Engineer: A tryptophan stands out on the target, a type II toxin-antitoxin system RelE/ParE family toxin, with two helices of a 90-residue minibinder gathered around it.

The target sequence is: MRVFKTKWFTKAAKSHAIKDSELCQAIEAVTQGKADDLGGGVYKKRLNQNRDRAIILAKGGVNWFYTFLYAKQDMANIDDRELAGFRELAKHYANLADEKITALIKRKELVEICHDCKK

The starting binder is: QNKDLMDEAKVITLQHKTYFWSWSRIDKSKKVPEEMLTSFMDSIKPLLSEEDYNYFAGLAQKLINAEEDNDDEVLSFFDQVFELAKKLKQ

A model of the two together, with the target as the first chain:
Amino acid sequence: MRVFKTKWFTKAAKSHAIKDSELCQAIEAVTQGKADDLGGGVYKKRLNQNRDRAIILAKGGVNWFYTFLYAKQDMANIDDRELAGFRELAKHYANLADEKITALIKRKELVEICHDCKK
Amino acid sequence: QNKDLMDEAKVITLQHKTYFWSWSRIDKSKKVPEEMLTSFMDSIKPLLSEEDYNYFAGLAQKLINAEEDNDDEVLSFFDQVFELAKKLKQ
Repeated sequence: MRVFKTKWFTKAAKSHAIKDSELCQAIEAVTQGKADDLGGGVYKKRLNQNRDRAIILAKGGVNWFYTFLYAKQDMANIDDRELAGFRELAKHYANLADEKITALIKRKELVEICHDCKK
Repeated sequence: QNKDLMDEAKVITLQHKTYFWSWSRIDKSKKVPEEMLTSFMDSIKPLLSEEDYNYFAGLAQKLINAEEDNDDEVLSFFDQVFELAKKLKQ
């Protein structure tokens, strides 16, 4: 299991001072079923240490991708069009070979995190 | 191979489109942030000729400078760039 942030999630997390350690704790909770399953590989999780923040995760096969970050005061939930888009993204992530993930990291489109979460 | 590069381009396109669409509901201005378009163009540049890159960079600038709500045009722009890159591989 590998965990990633997209470029835009990375910028949003930095601007909101959300640390990778909190994201890695959130993934552990998500794998235990402690997240809202929105279907099609898309999950919503409320962050514990950054109150009023929610994140959207895409599951691509055995890998997890942080794709969107929002504050609850700005938005209650993503809508059906957004969800369809994140589901399509999750589908493509599920079909990515490791070589392509490496290329996306090199192009700075993905950032790998939680290197110590593998067991 | 060319299919391998198109898989990366599709993911890059979807990452930008999905983030823009969700972000635009939060931002009351409904204008595209300049950085989202310029970053996308930088990411897709290796898949375009210099001429095609310059053409779409010009379109991106027009979208950035637009005074009116242009969310549908921005979404279409992402798709147009990807489809051109795909067409040129044929």

How do they fit together?

Analyst: Every structure and binding outcome here comes from a prediction, with nothing measured. That tryptophan is the target's W8. Binder helix 1 runs past it, from the target's K100 to its acidic D79 and E82, while helix 2 lies beside the target's K7, W8 and E109. Each trial is compared with the parent, the best design so far.

Engineer: What does D4->S do, near the start of binder helix 1?

Analyst: Predicted binding is unchanged. The aspartate rests against the target's K100 and forms a salt bridge with it, whereas the short, neutral serine hardly reaches it. That charge pair appears to contribute little. The starting design remains the parent.

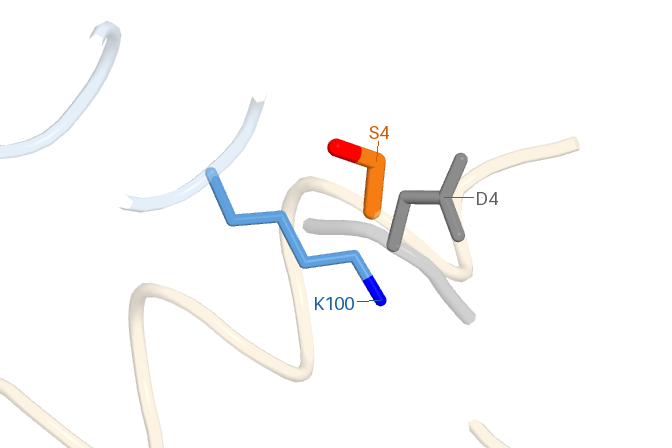
D4->S beside target K100, with the old side chain in gray, the new one in orange and the target in blue. In every panel, a dashed line is a polar contact in that particular model; the text goes by what most predictions agree on, which may be fewer bonds.

Engineer: And W21->M, farther along that helix?

Analyst: This variant is predicted to bind better. Both side chains lie against the target's R81 and E82. Elsewhere, binder L47 and F82 gain contact with target R107 and H92 respectively, while binder E8 leaves target L104 and the backbone of binder S43 loses its hydrogen bond to R107. Flexible methionine may let the binder settle differently than a rigid ring does. The mutation is carried forward.

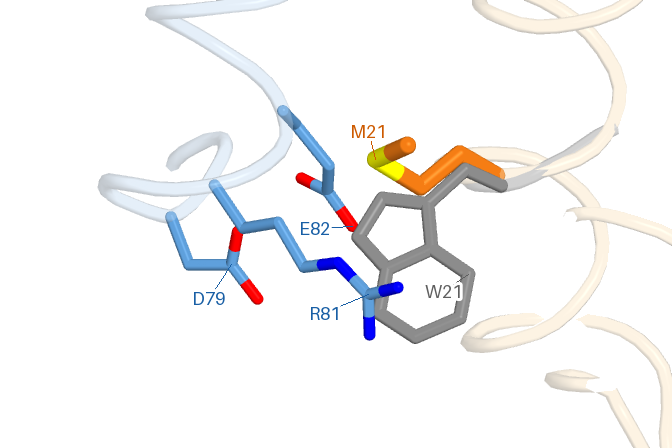
W21->M with target D79, R81 and E82.

Engineer: How does S43->Y fare in helix 2?

Analyst: Predicted affinity is about the same, so the parent stays. Serine hydrogen-bonds to the target's K7 and E109, and tyrosine trades those bonds for a place against R107. Binder K10 gains a salt bridge to target E88, but the new contacts of binder L47 and F82 disappear. The gains and losses may cancel.

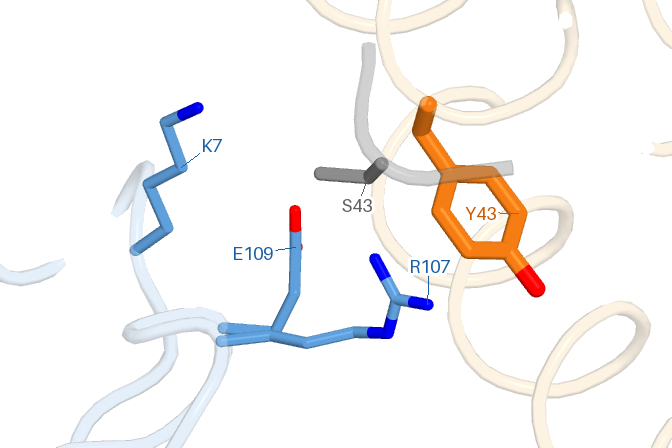
S43->Y with target K7, R107 and E109.

Engineer: What about W23->F in helix 1?

Analyst: It leaves predicted binding unchanged and is not kept. Either ring only grazes the target's F68, so a smaller aromatic changes little locally. Binder H16 gains a hydrogen bond to target E109, and binder F82 loses touch with target H92.

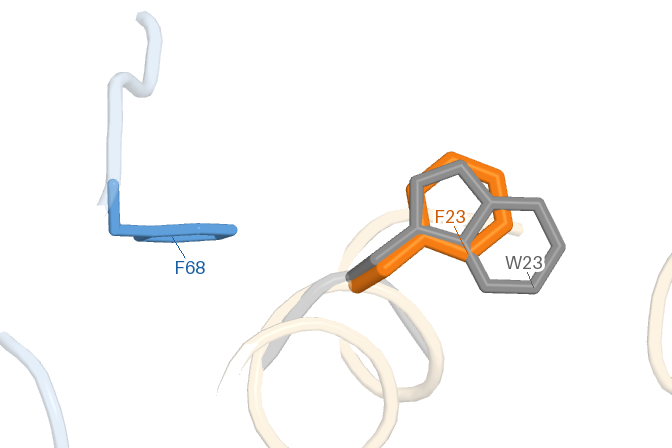
W23->F near target F68.

Engineer: Back at position 4, what comes of D4->E?

Analyst: There is no real change in predicted affinity, and D4 stays. In this parent, D4 touches the target's K100 and hydrogen-bonds to it through the binder backbone. Glutamate does the same. Together with the serine trial, this suggests the side chain matters little.

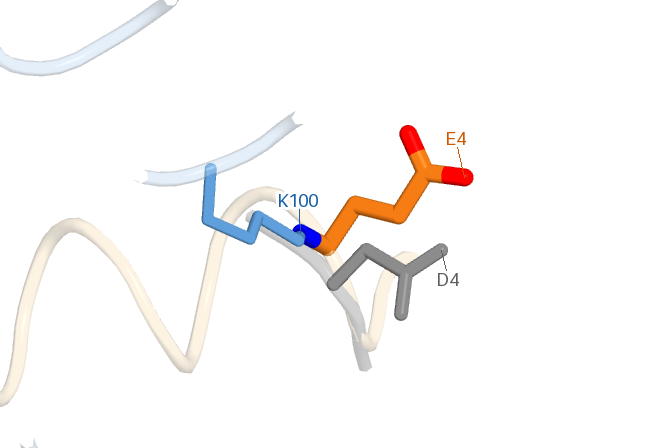
D4->E beside target K100.

Engineer: And W23->K, replacing the ring with a charge?

Analyst: Predicted binding is improved, and K23 joins M21 in the parent. Lysine, like tryptophan, only brushes the target's F68, and binder R25 loses its close packing against target D79. These contacts don't explain the gain. A position at the margin of the interface may simply suit a water-friendly side chain better than either aromatic.

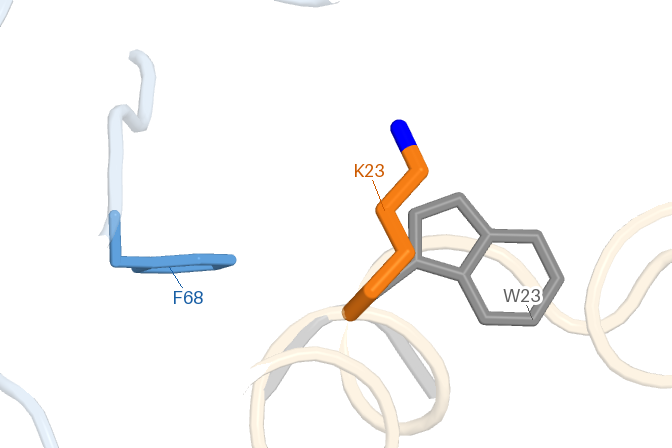
W23->K near target F68.

Engineer: What happens with M36->W in helix 2?

Analyst: Predicted affinity is much lower, so M36 stays. Both residues lean on the target's W8. Binder H16 gains a hydrogen bond to target E109, while binder S22 loses one to target E82. A plausible reading is that methionine can mould itself around W8, whereas a bulky, rigid ring disturbs the fit.

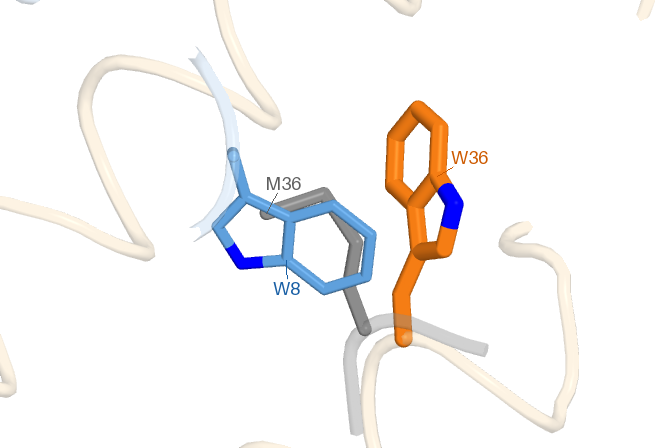
M36->W beside target W8.

Engineer: How about L75->D, in helix 4?

Analyst: It is predicted to bind far worse and is dropped. Leucine scarcely reaches the target's R81. Aspartate makes a salt bridge with it, but binder D72 loses its own bridge to that arginine, and binder S22 loses its bond to target E82. New contacts from binder H16 to target E109 and binder R25 to target D79 don't compensate. The charge pair has merely moved, and losing leucine may also weaken packing among the binder's helices.

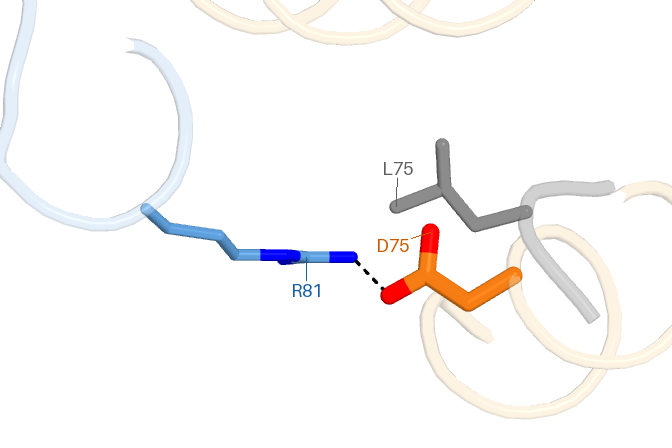
L75->D beside target R81.

Engineer: What does S39->A do in helix 2?

Analyst: Predicted binding holds level, and the parent is retained. Alanine cannot make serine's hydrogen bond to the target's K7, but it still sits against W8. That bond seems dispensable, though a new one between binder H16 and target E109 could be offsetting its loss.

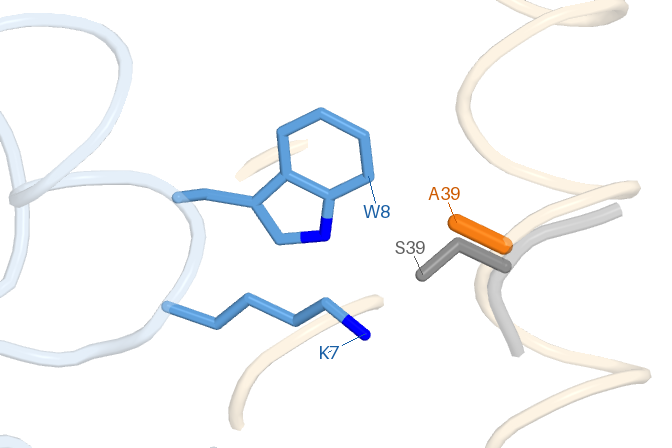
S39->A with target K7 and W8.

Engineer: And K10->M in helix 1?

Analyst: Predicted affinity is higher, so the parent now carries M10, M21 and K23. Lysine lies against the target's H92, which methionine only skims, and binder D4 no longer nestles against target K100. Thinner contact doesn't account for the improvement. Removing a positive charge near the target's H92 and K100 might help, but that is an inference.

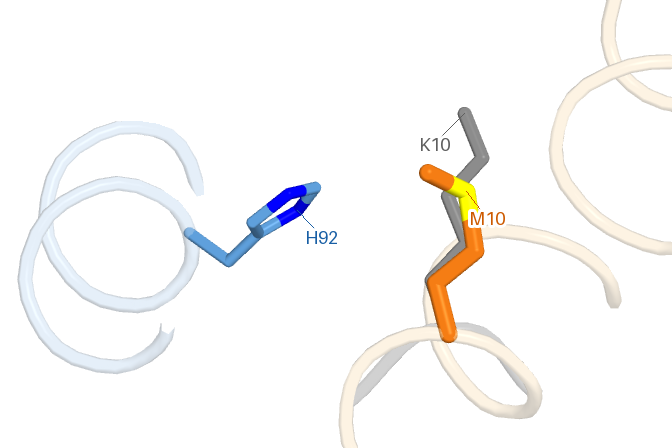
K10->M near target H92.

Engineer: What follows from Q15->W, in the middle of helix 1?

Analyst: Predicted binding is sharply reduced, and Q15 stays. Glutamine fits among the target's T6, L89 and Y93, hydrogen-bonding to Y93 and the backbone of E109. Tryptophan touches T6, W8, T67 and L89 but makes neither bond. Some packing is gained elsewhere, while the losses include binder E8's salt bridge to target K100. This spot probably needs a compact amide that can both donate and accept hydrogen bonds, and added nonpolar surface seems a poor substitute.

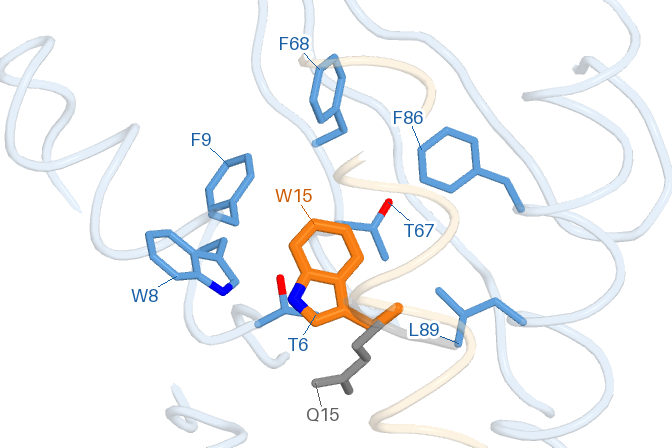
Q15->W among target T6, W8, T67, L89 and neighbouring residues.

Engineer: What about S24->A, also in helix 1?

Analyst: The variant is predicted to bind worse and is set aside. Neither residue has a lasting contact with the target, so any effect is presumably indirect. Binder M10, R25 and I26 gain some packing, but binder S22 loses its bond to target E82 and binder D72 its bridge to target R81. Why this mutation shifts them is unclear.

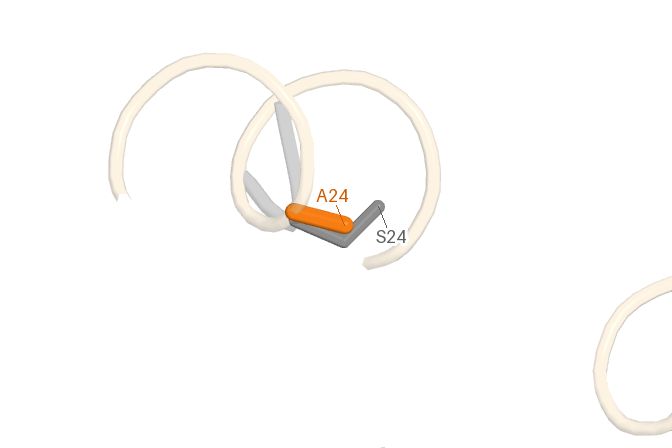
S24->A, with no target residue near enough to be drawn.

Engineer: And the same swap nearby, S22->A?

Analyst: Here predicted binding is unchanged, and the parent stands. Alanine gives up the hydrogen bond to the target's E82, stays against F68 and E82, and adds contact with F86. Either small residue fits. Losing that bond is therefore unlikely to explain the earlier setbacks by itself.

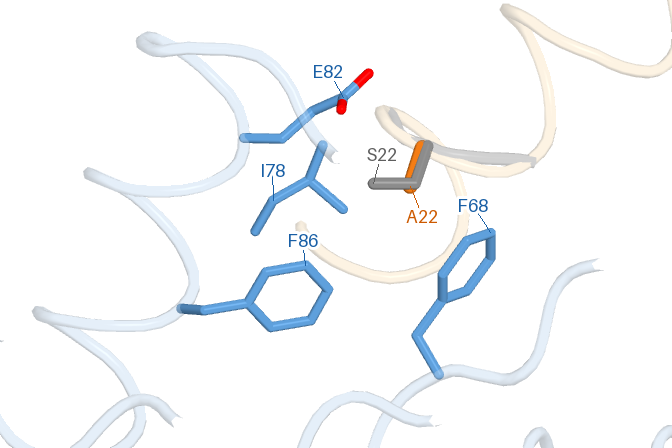
S22->A with target F68, I78, E82 and F86.

Engineer: How does S43->K compare with the parent?

Analyst: It is predicted to bind about equally well and is not adopted. Serine's hydrogen bonds to the target's K7 and E109 give way to a bond with the backbone of R107, and the lysine lies along E109 without forming a salt bridge. Binder D4 gains a bridge to target K100, and binder S22 loses its bond to target E82. As with tyrosine, this position seems able to exchange one set of contacts for another.

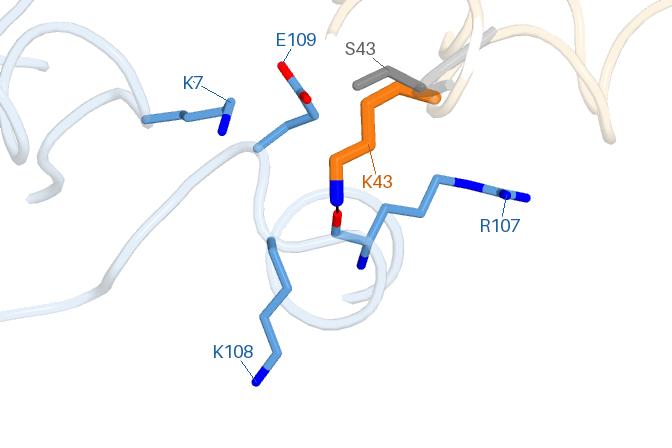
S43->K with target K7, R107, K108 and E109.

Engineer: What is the effect of I12->H in helix 1?

Analyst: Predicted affinity is lower, so I12 stays. Isoleucine touches the target's L104 and E109. Histidine adds a hydrogen bond to E109 but leaves L104, while binder E8 loses its bridge to target K100 and binder S43 its bond to target K7. Nonpolar contact with the leucine seems worth more than the new polar bond.

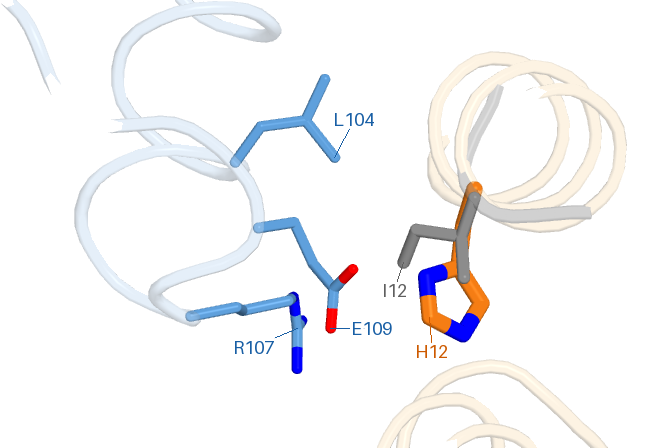
I12->H with target L104, R107 and E109.

Engineer: And Y19->H, two turns along?

Analyst: That trial leaves predicted binding where it is, and Y19 stays. Both rings rest against the target's W8 and F68, which suggests a smaller flat ring can serve this aromatic patch too.

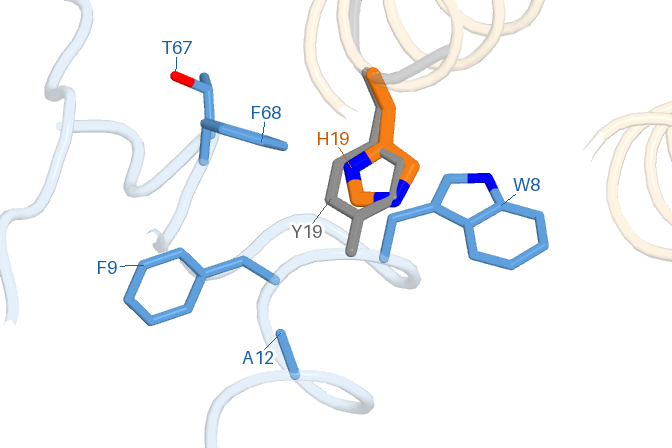
Y19->H with target W8, F9, A12, T67 and F68.

Engineer: Which design comes out best overall?

Analyst: The one carrying K10->M, W21->M and W23->K. It is predicted to bind far better than the start, and its interface is modelled with confidence.

Its sequence is: QNKDLMDEAMVITLQHKTYFMSKSRIDKSKKVPEEMLTSFMDSIKPLLSEEDYNYFAGLAQKLINAEEDNDDEVLSFFDQVFELAKKLKQ

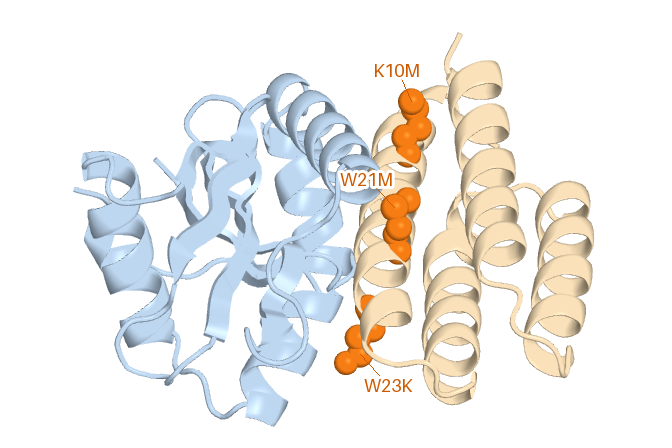
The whole final complex, with the target in pale blue, the binder in pale orange and the side chains that differ from the start as orange spheres.

Engineer: So what does this target want from a binder?

Analyst: The predictions favor an interface carried by binder helix 1, with glutamine at 15 bonding to target Y93 and the E109 backbone, and a nonpolar residue at 12 against target L104. They favor flexible methionine over tryptophan at binder position 21, beside target R81 and E82, and at 36, against target W8. Tyrosine or histidine serves at binder position 19, and serine or alanine at 22 and 39. Binder E8 and R25 form salt bridges at opposite ends of the site, and binder V11 and L14 supply nonpolar contact, though no trial tests these directly.

At the binder's margins, the predictions prefer methionine to lysine at 10 and lysine to an aromatic at 23, while 4 and 43 tolerate the changes tried. They favor keeping S24 and L75, despite how little either touches the target. They argue against tryptophan at 15 or 36, and against giving up a nonpolar side chain at 12 or 75 for a new hydrogen bond or salt bridge.